# Nanobody replacements against an antibiotic biosynthesis monooxygenase

The target is an antibiotic biosynthesis monooxygenase from Pseudomonadota, possibly one domain of the full protein. Its site spans helices, strands and a loop, mixing charged and hydrophobic side chains.

Target: MLTLIAYLHAKPEKREALEQILRSLVEPTRLEPDCIDYHFHRSVDDPNLFMFYENWRSRESLDQHLAMPHLANFWEHRLDYLESDVDLQFFEMQSALPVSA

Starting nanobody: DVQLVESGGGLVQPGGSLRLSCAASGRTSSIFEMGWFRQAPGKEREFVVAIRSNGKTTDAVSLEGRFTISRDNAKNTVYLQINSLRPEDTAVYYCASSRPFYVDPDYWKENADYWGQGTLVTVSS

In silico complex, binder last:
């Protein structure tokens, strides 16, 4: 399992458009067979900062995700919306999953 | 498509320095990572260094900081500064570009989206 934290820092004038685009990615991404978790966040301190918390079965699963139609158009045009390019940080979980309630 | 063109290779003496350039053209918005590999005669292509569009870099541990990458996003160009050149640095140096991966040299070597034609660096006595 691969964990990805993706930070997206909007241009102020593009914030609302970016948020709409990013929110629209959630449901189609969660339907991808190898997506474990896909959670969209807005920063509590910076209104222009968004974050995805993601878990994928493998890095190959994530590579396939970047090619999916629901993401590909945003990926190609992402710099129109961002102050700087996406900051991607990869992690491998070191703790056990919690016990279901 | 993306095209990558390396330049700046040549003949240098041991202890010298060289700066390589890699200019990207075409559909450059698809580029996220750029980096350098090298291939010495009779060896496999090996990872040297990579840089993301946000400036974050990853170096091959074995190269001990002699190789420095930088990026000019306005020109879609990356640069490789090679210092304290040694005869074992003689190789063809390849530029590569890719969509995002966490750094695994074997994964990137197998899965990079585009490669340049290479530029030869020769370090002679």
């Amino acid at each position: 399992m691969l964990t990805l934290i993706a930070y997206l820092h909007a241009k102020p004038e593009k914030r609302e458009a970016l948020e709409q685009i990013l929110r629209s990615l959630v449901e189609p991404t969660r339907l991808e067979p190898d997506c474990i978790d896909y959670h969209f966040h807005r920063s509590v301190d910076d209104p222009n900062l968004f974050m995805f918390y993601e878990n994928w079965r493998s890095r190959e699963s994530l590579d396939q995700h970047l090619a999916m139609p629901h993401l590909a158009n945003f990926w190609e045009h992402r710099l129109d919306y961002l102050e700087s390019d996406v900051d991607l940080q990869f992690f491998e979980m070191q703790s056990a999953l919690p016990v279901s309630a | 498509d993306v095209q990558l063109v390396e330049s700046g290779g040549g003949l240098v003496q041991p202890g010298g320095s060289l700066r390589l350039s890699c200019a990207a053209s075409g559909r450059t918005s698809s580029i996220f990572e750029m980096g350098w590999f090298r291939q010495a005669p009779g060896k496999e292509r090996e990872f040297v260094v990579a840089i993301r569009s946000n400036g974050k870099t990853t170096d091959a541990v074995s190269l001990e900081g002699r190789f420095t990458i930088s990026r000019d996003n306005a020109k879609n160009t990356v640069y490789l500064q090679i210092n304290s050149l040694r005869p074992e640095d003689t190789a063809v140096y390849y530029c590569a570009s890719s969509r995002p991966f966490y750094v695994d040299p074997d994964y990137w070597k197998e899965n990079a989206d585009y490669w340049g034609q290479g530029t030869l660096v020769t370090v002679s006595s």

All structures and binding effects here are inferred by computation, not observed. Numbering is sequential along each chain, without an antibody scheme. Replacements are always in the binder's CDR loops, and each variant is compared with the parent sequence, the best design so far.

## 1. p.Ser30Thr + p.Ser53Gln + p.Asp104Gly

Binder Ser30 grazes target Trp75, Ser53 hydrogen-bonds to target Asp85, and Asp104 forms a salt bridge with target Arg59. What is the expected effect on binding?

Prediction: Likely impaired. No reliable pose emerges. Glycine cannot keep the salt bridge, though any of the replacements could contribute.

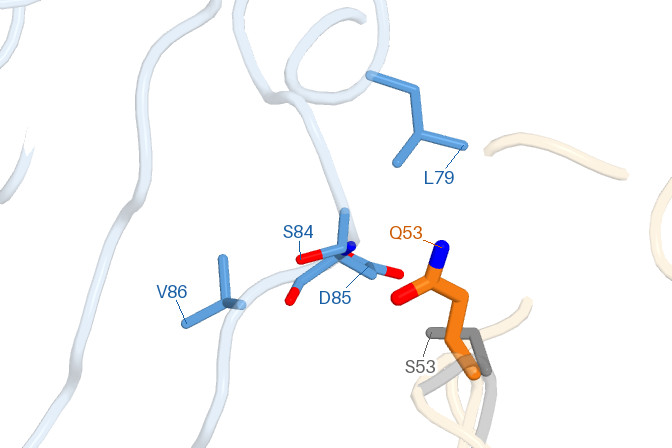
Binder p.Ser53Gln overlaid on the parent's pose near target Asp85 and Val86, with the old side chain gray, the new orange and target residues blue. These views use one predicted model apiece and draw its polar contacts as dashes; a bond that most other predictions lack is treated as absent in the text.

## 2. p.Phe32Ile + p.Arg99His + p.Asp104Glu

Binder Phe32 rests against target Trp75, Asp85, Val86 and Leu88. Arg99 pairs with target Asp63, and Asp104 with target Arg59. Does this variant hurt binding?

Prediction: Yes, it hurts. The complex cannot be modelled confidently. Isoleucine may cover less surface, and histidine, shorter and mostly uncharged, is probably a poor substitute for arginine.

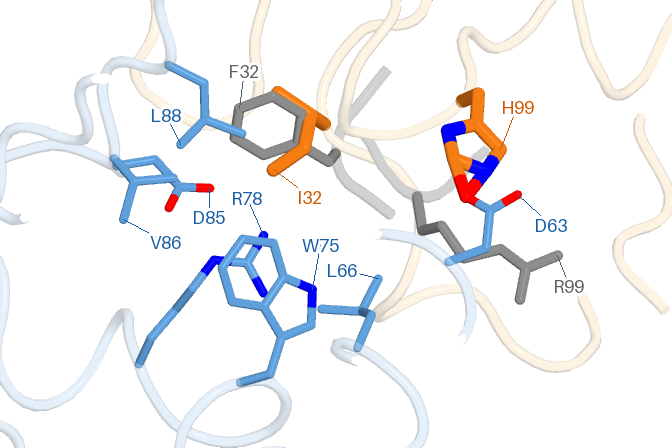
Binder p.Phe32Ile + p.Arg99His near target Asp63, Trp75 and Leu88.

## 3. p.Pro100Asp + p.Tyr102Asn + p.Tyr107Phe

Binder Pro100 touches target Leu66, Trp75 and Leu88. Tyr102 contacts target Leu2, Phe90 and Arg59, hydrogen-bonding to the last, which Tyr107 also touches. Is the effect on affinity enhancing, neutral or detrimental?

Prediction: Detrimental. The binder's placement is uncertain. Polar side chains facing hydrophobic surfaces are a plausible cause.

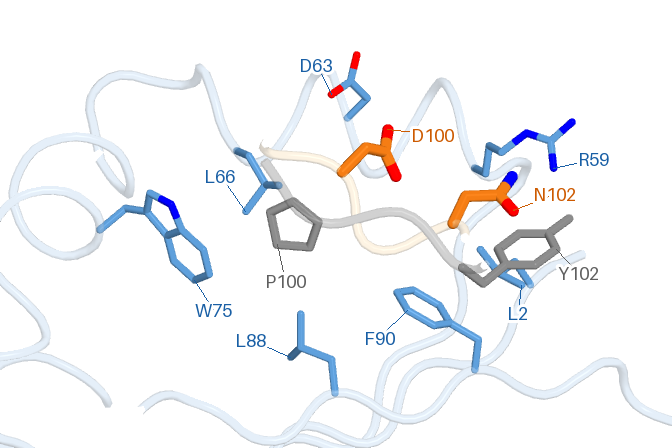
Binder p.Pro100Asp + p.Tyr102Asn overlaid on the parent's pose near target Leu66, Trp75 and Phe90.

## 4. p.Phe32Tyr

Binder Phe32, in CDR1, lies against target Trp75, Asp85, Val86 and Leu88. How should binding compare with the parent sequence?

Prediction: Likely improved. Tyr32 keeps that packing and adds hydrogen bonds to the backbone of target Val86 and Leu88. The hydroxyl probably satisfies exposed backbone groups while the ring stays seated. This variant becomes the parent sequence.

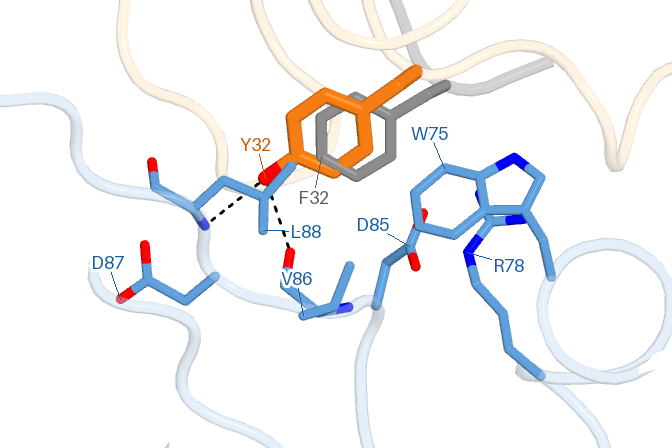
Binder p.Phe32Tyr near target Trp75, Val86 and Leu88.

## 5. p.Ser30Ala

Binder Ser30 only brushes target Trp75. Does this replacement weaken binding?

Prediction: No, binding is essentially unchanged. Alanine makes the same faint contact, and binder Arg27 gains packing against target Glu76. The serine hydroxyl apparently contributes little. The parent sequence stays.

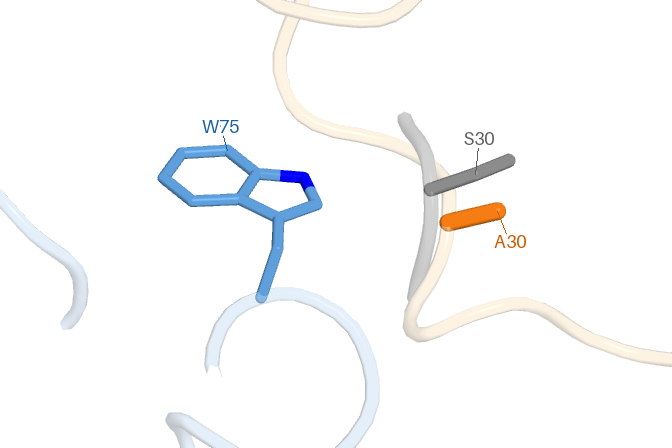
Binder p.Ser30Ala beside target Trp75.

## 6. p.Tyr107Arg

Binder Tyr107, in CDR3, leans on target Arg59 and Glu60. How would you classify the effect on affinity?

Prediction: Neutral. Arg107 still packs against target Arg59 but brings like charges together. Its long side chain may supply enough contact to offset the repulsion. Tyrosine is retained.

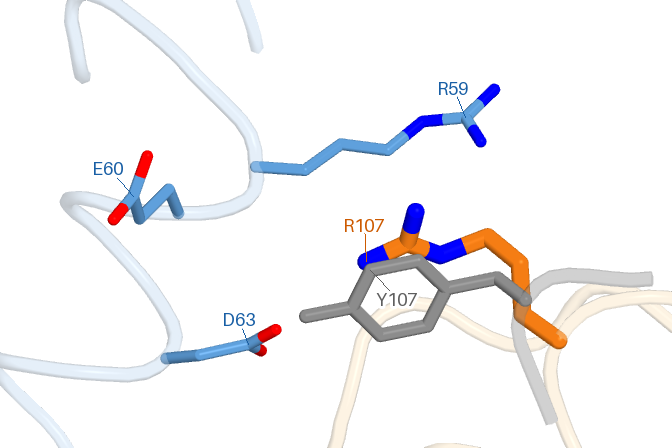
Binder p.Tyr107Arg near target Arg59, Glu60 and Asp63.

## 7. p.Phe101Leu + p.Tyr102Phe + p.Lys109Leu

Binder Phe101 touches target Asp63, Tyr102 lies against target Leu2, Arg59 and Phe90, and Lys109 has no stable contact. What binding outcome do you expect?

Prediction: Likely improved. Phe102 meets target Arg59, Leu62 and Phe90, Leu101 only skims target Arg59 and Asp63, and Leu109 makes no lasting contact. Binder Ser29 loses its hydrogen bond to target Glu76. This largely hydrophobic patch may favor a side chain without a hydroxyl at 102, but the contacts do not clearly explain the gain. All three replacements carry forward.

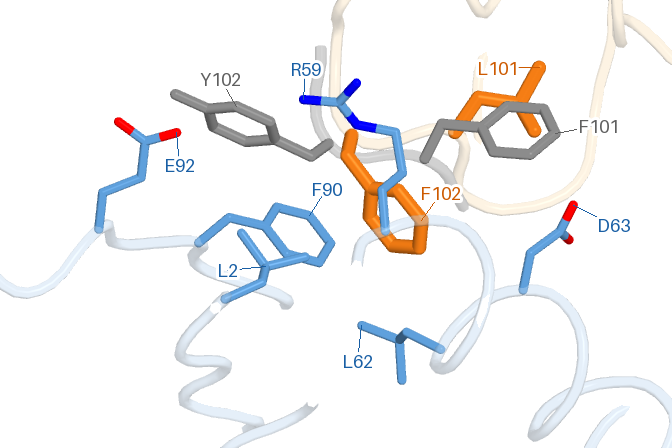
Binder p.Tyr102Phe + p.Phe101Leu near target Arg59, Leu62, Asp63 and Phe90.

## 8. p.Tyr32Phe + p.Arg99Ala + p.Phe102Leu

Binder Tyr32 bonds to the target's backbone, Arg99 pairs with target Asp63, and Phe102 contacts target Arg59, Leu62 and Phe90. Does binding suffer?

Prediction: Yes, severely. No dependable pose results. Removing both the tyrosine hydroxyl and the arginine charge probably loosens CDR1 and CDR3 together.

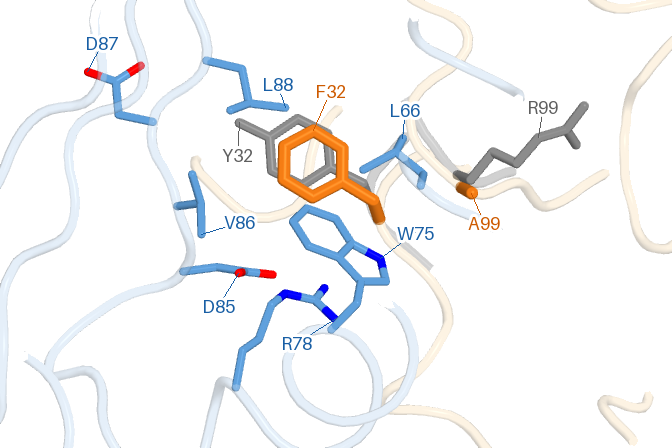
Binder p.Tyr32Phe + p.Arg99Ala near target Trp75, Val86 and Leu88.

## 9. p.Asn54Arg + p.Arg99Asn + p.Pro100Phe

Binder Asn54 hydrogen-bonds to target Asp87, Arg99 pairs with target Asp63, and Pro100 nestles against target Leu66, Trp75 and Leu88. Is this enhancing, neutral or detrimental for affinity?

Prediction: Strongly detrimental. The docking arrangement is unresolved. Asn99 cannot form a salt bridge, and phenylalanine may crowd the space or alter the loop shape that proline supports.

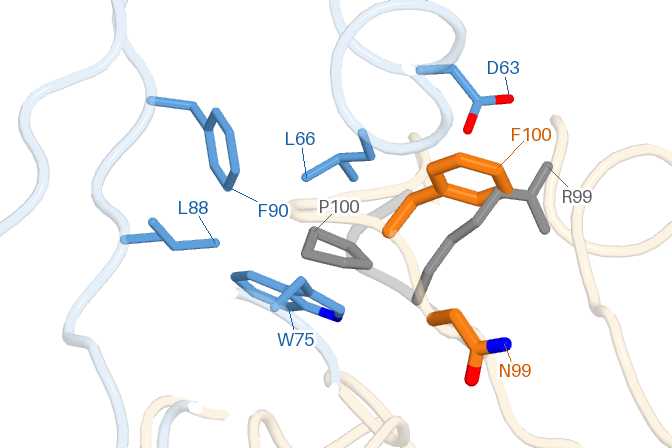
Binder p.Pro100Phe + p.Arg99Asn overlaid on the parent's pose near target Asp63, Leu66 and Trp75.

## 10. p.Leu101Glu + p.Phe102Val + p.Tyr107Phe

Binder Leu101 grazes target Arg59 and Asp63, and Phe102 contacts target Arg59, Leu62 and Phe90. Tyr107 lies against target Arg59 and now hydrogen-bonds to target Asp63. How should binding change?

Prediction: Likely much impaired. Glu101 puts negative charge near target Asp63, while Phe107 loses the hydrogen bond to it. Val102 touches target Leu2, Arg59 and Phe90. Binder Asp104 also loses its salt bridge, and Asn54 its packing on target Asp87. Disrupted electrostatics around CDR3 may explain the drop.

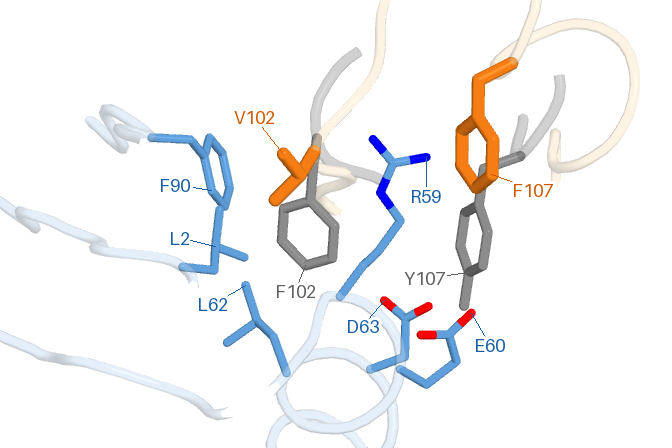
Binder p.Phe102Val + p.Tyr107Phe near target Arg59, Asp63 and Phe90.

## 11. p.Tyr32Trp + p.Phe102Trp + p.Tyr107Ser

Binder Tyr32 bonds to the backbone of target Val86 and Leu88, Phe102 sits against target Leu62 and Phe90, and Tyr107 contacts target Arg59 and Asp63. Does this combination hurt binding?

Prediction: Yes, greatly. No convincing complex emerges. The tryptophans may be too bulky, and serine too short to reach tyrosine's partners.

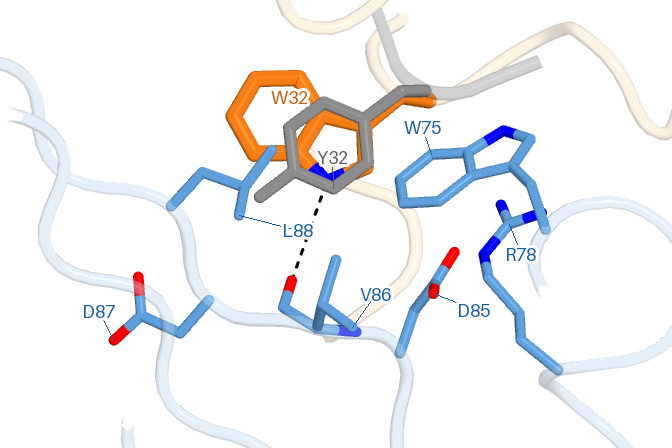
Binder p.Tyr32Trp near target Trp75, Val86 and Leu88.

## 12. p.Ser30Arg + p.Arg52Gln + p.Phe102Met

Binder Ser30 brushes target Trp75, Arg52 has no stable contact in this parent sequence, and Phe102 touches target Arg59, Leu62 and Phe90. How would you classify the affinity change?

Prediction: Enhancing. Arg30 forms a salt bridge with target Glu76, Met102 fits against target Leu2, Arg59 and Phe90, and Gln52 has no steady partner. The new charge pair and methionine's flexibility could both help, though neither is tested alone. All three replacements enter the parent sequence.

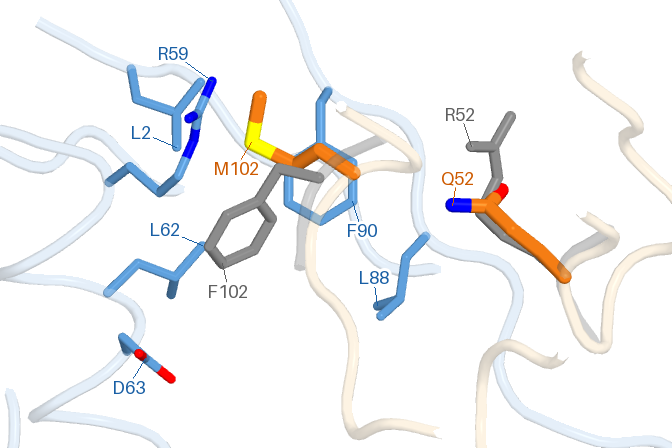
Binder p.Phe102Met + p.Arg52Gln near target Leu2, Arg59, Leu88 and Phe90.

## 13. p.Gln52Leu + p.Ser53Arg + p.Tyr107Val

Binder Gln52 has no lasting contact, Ser53 hydrogen-bonds to target Asp85, and Tyr107 contacts target Arg59 and Asp63. What is the expected binding outcome?

Prediction: Likely much impaired. The binder cannot be placed reliably. Despite its complementary charge, arginine may not fit where serine meets target Asp85, and valine cannot keep tyrosine's hydrogen bond.

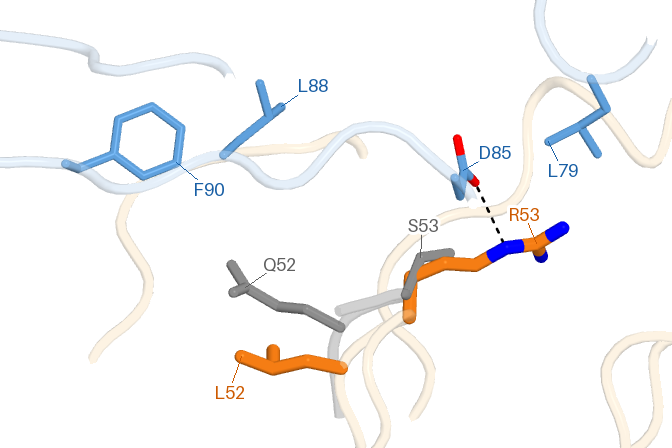
Binder p.Ser53Arg + p.Gln52Leu near target Asp85, Leu88 and Phe90.

## 14. p.Arg99Tyr + p.Asp104Gln + p.Tyr107Lys

Binder Arg99 and Asp104 form salt bridges with target Asp63 and Arg59, respectively, and Tyr107 contacts both target residues. Is binding harmed?

Prediction: Yes, substantially. Tyr99 lies against target Trp75, while Gln104 and Lys107 make no stable contact. Binder Ser29 and Leu101 gain contacts, but Asn54 and Pro100 lose some. The gains apparently cannot compensate for the missing salt bridges and other losses.

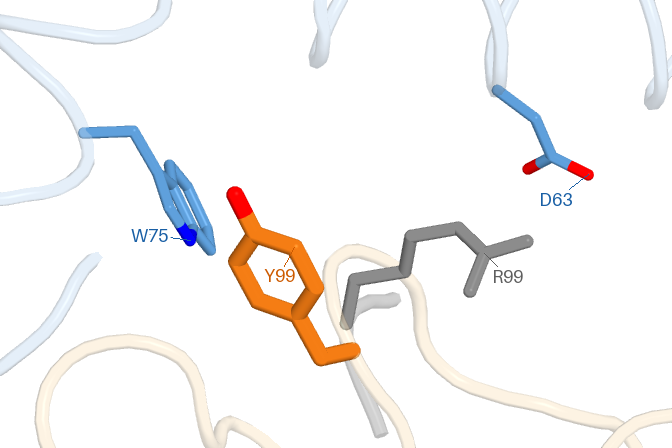
Binder p.Arg99Tyr near target Asp63 and Trp75.

## 15. p.Tyr107Ile

Binder Tyr107 rests on target Arg59 and hydrogen-bonds to target Asp63. Is the effect on affinity enhancing, neutral or detrimental?

Prediction: Detrimental. Ile107 keeps contact with target Arg59 but loses the hydrogen bond. Since arginine is tolerated here in an earlier parent sequence, a long side chain with a polar tip may matter more than the ring itself.

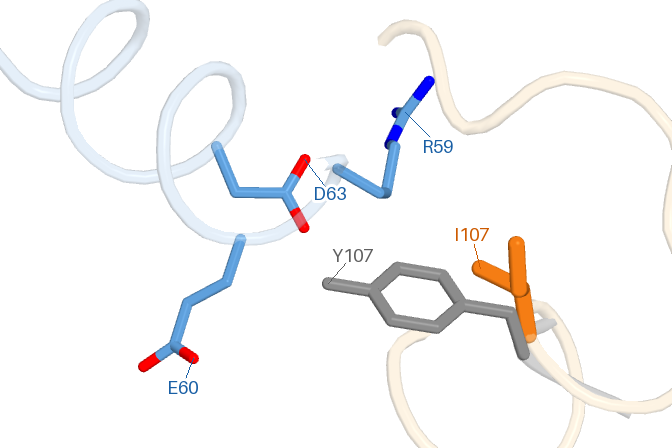
Binder p.Tyr107Ile near target Arg59, Glu60 and Asp63.

## 16. p.Arg27Tyr + p.Asn54Arg + p.Asp104Ile

Binder Arg27 pairs with target Glu76, and Asp104 with target Arg59. Asn54 hydrogen-bonds to target Asp87 and the Leu88 backbone. How should binding compare with the parent sequence?

Prediction: Likely much impaired. Tyr27 only grazes target Glu76, and Ile104 has no stable contact. Arg54 bonds instead to the backbone of target Asp85 and lies along Asp85, Val86 and Asp87, while binder Tyr107 gains packing on target Asp63. The lost salt bridges probably outweigh these additions.

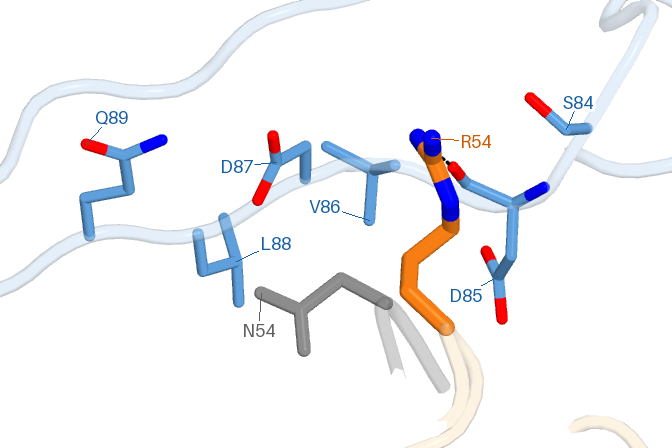
Binder p.Asn54Arg near target Asp85, Val86, Asp87 and Leu88.

## 17. p.Tyr32Phe

Binder Tyr32 contacts target Trp75 and Asp85 and bonds to the backbone of target Val86 and Leu88. Does this replacement hurt binding?

Prediction: Yes, greatly. Phe32 keeps the packing but loses the hydrogen bonds. Binder Asn54 also loses its packing on target Asp87 and its bond to the Leu88 backbone. This isolates the hydroxyl's contribution and suggests it helps position CDR2 as well.

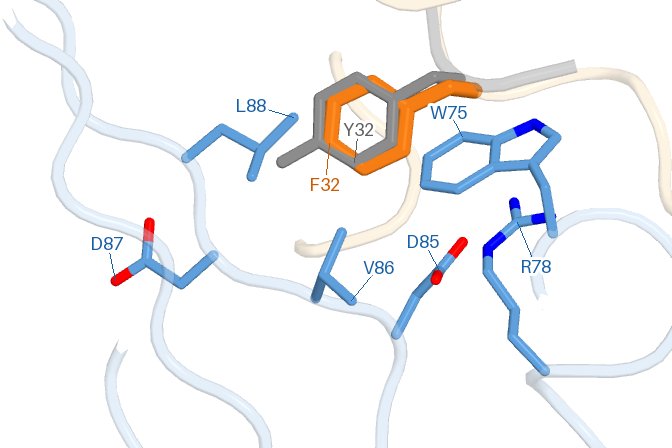
Binder p.Tyr32Phe near target Trp75, Val86, Asp87 and Leu88.

## 18. p.Arg27Tyr + p.Tyr32Phe + p.Tyr107Asp

Binder Arg27 pairs with target Glu76, Tyr32 bonds to the target's backbone, and Tyr107 hydrogen-bonds to target Asp63. How would you classify the effect on affinity?

Prediction: Strongly detrimental. No trustworthy pose emerges. Losing the Tyr32 hydroxyl could suffice, and Asp107 may also repel target Asp63.

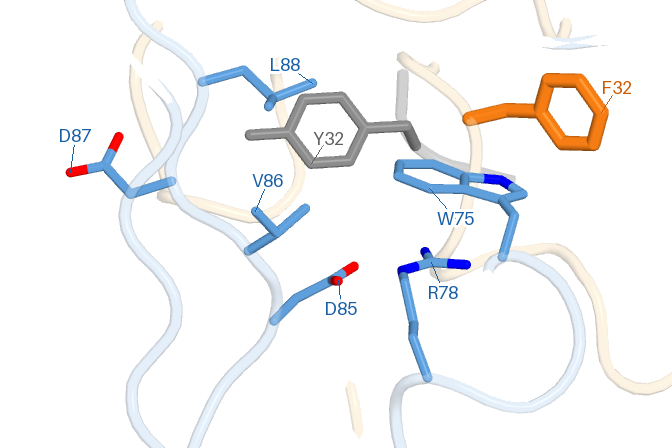
Binder p.Tyr32Phe overlaid on the parent's pose near target Trp75, Val86 and Leu88.

## What this target wants

The best design is variant 12, which differs from the start by p.Ser30Arg + p.Phe32Tyr + p.Arg52Gln + p.Phe101Leu + p.Tyr102Met + p.Lys109Leu. It is predicted to bind far better, with moderate confidence in the modelled interface.

Final nanobody: DVQLVESGGGLVQPGGSLRLSCAASGRTSRIYEMGWFRQAPGKEREFVVAIQSNGKTTDAVSLEGRFTISRDNAKNTVYLQINSLRPEDTAVYYCASSRPLMVDPDYWLENADYWGQGTLVTVSS

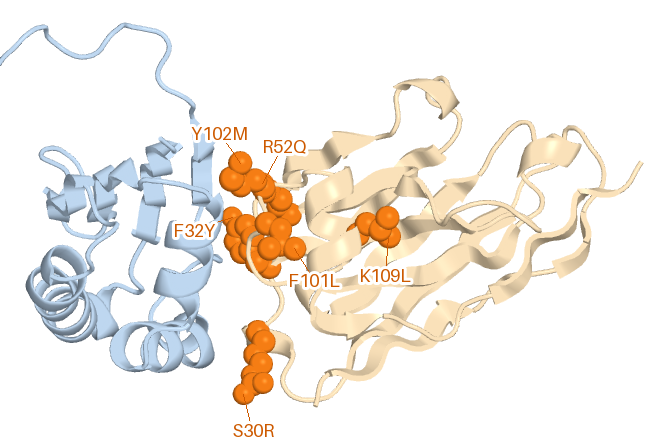
The final complex, with the target pale blue, the binder pale orange and side chains that differ from the start as orange spheres.

The predictions most clearly favor tyrosine at binder position 32, its ring against target Trp75 and its hydroxyl available to the Val86 and Leu88 backbone. Single replacements also support Tyr107, which reaches target Arg59 and Asp63, although arginine is comparable in an earlier parent sequence.

The remaining preferences rest on combined replacements and are less certain. The predictions favor complementary charges: binder Arg27 and Arg30 for target Glu76, Arg99 for target Asp63, and Asp104 for target Arg59. They favor compact Pro100 against target Leu66, Trp75 and Leu88, and methionine or phenylalanine at 102 against target Phe90. In CDR2, small polar Ser53 and Asn54 suit target Asp85 and Asp87.

They disfavor removing the Tyr32 hydroxyl, breaking the salt bridges, placing acids near target Asp63, shortening position 107, and introducing bulk at binder positions 53, 54 or 100.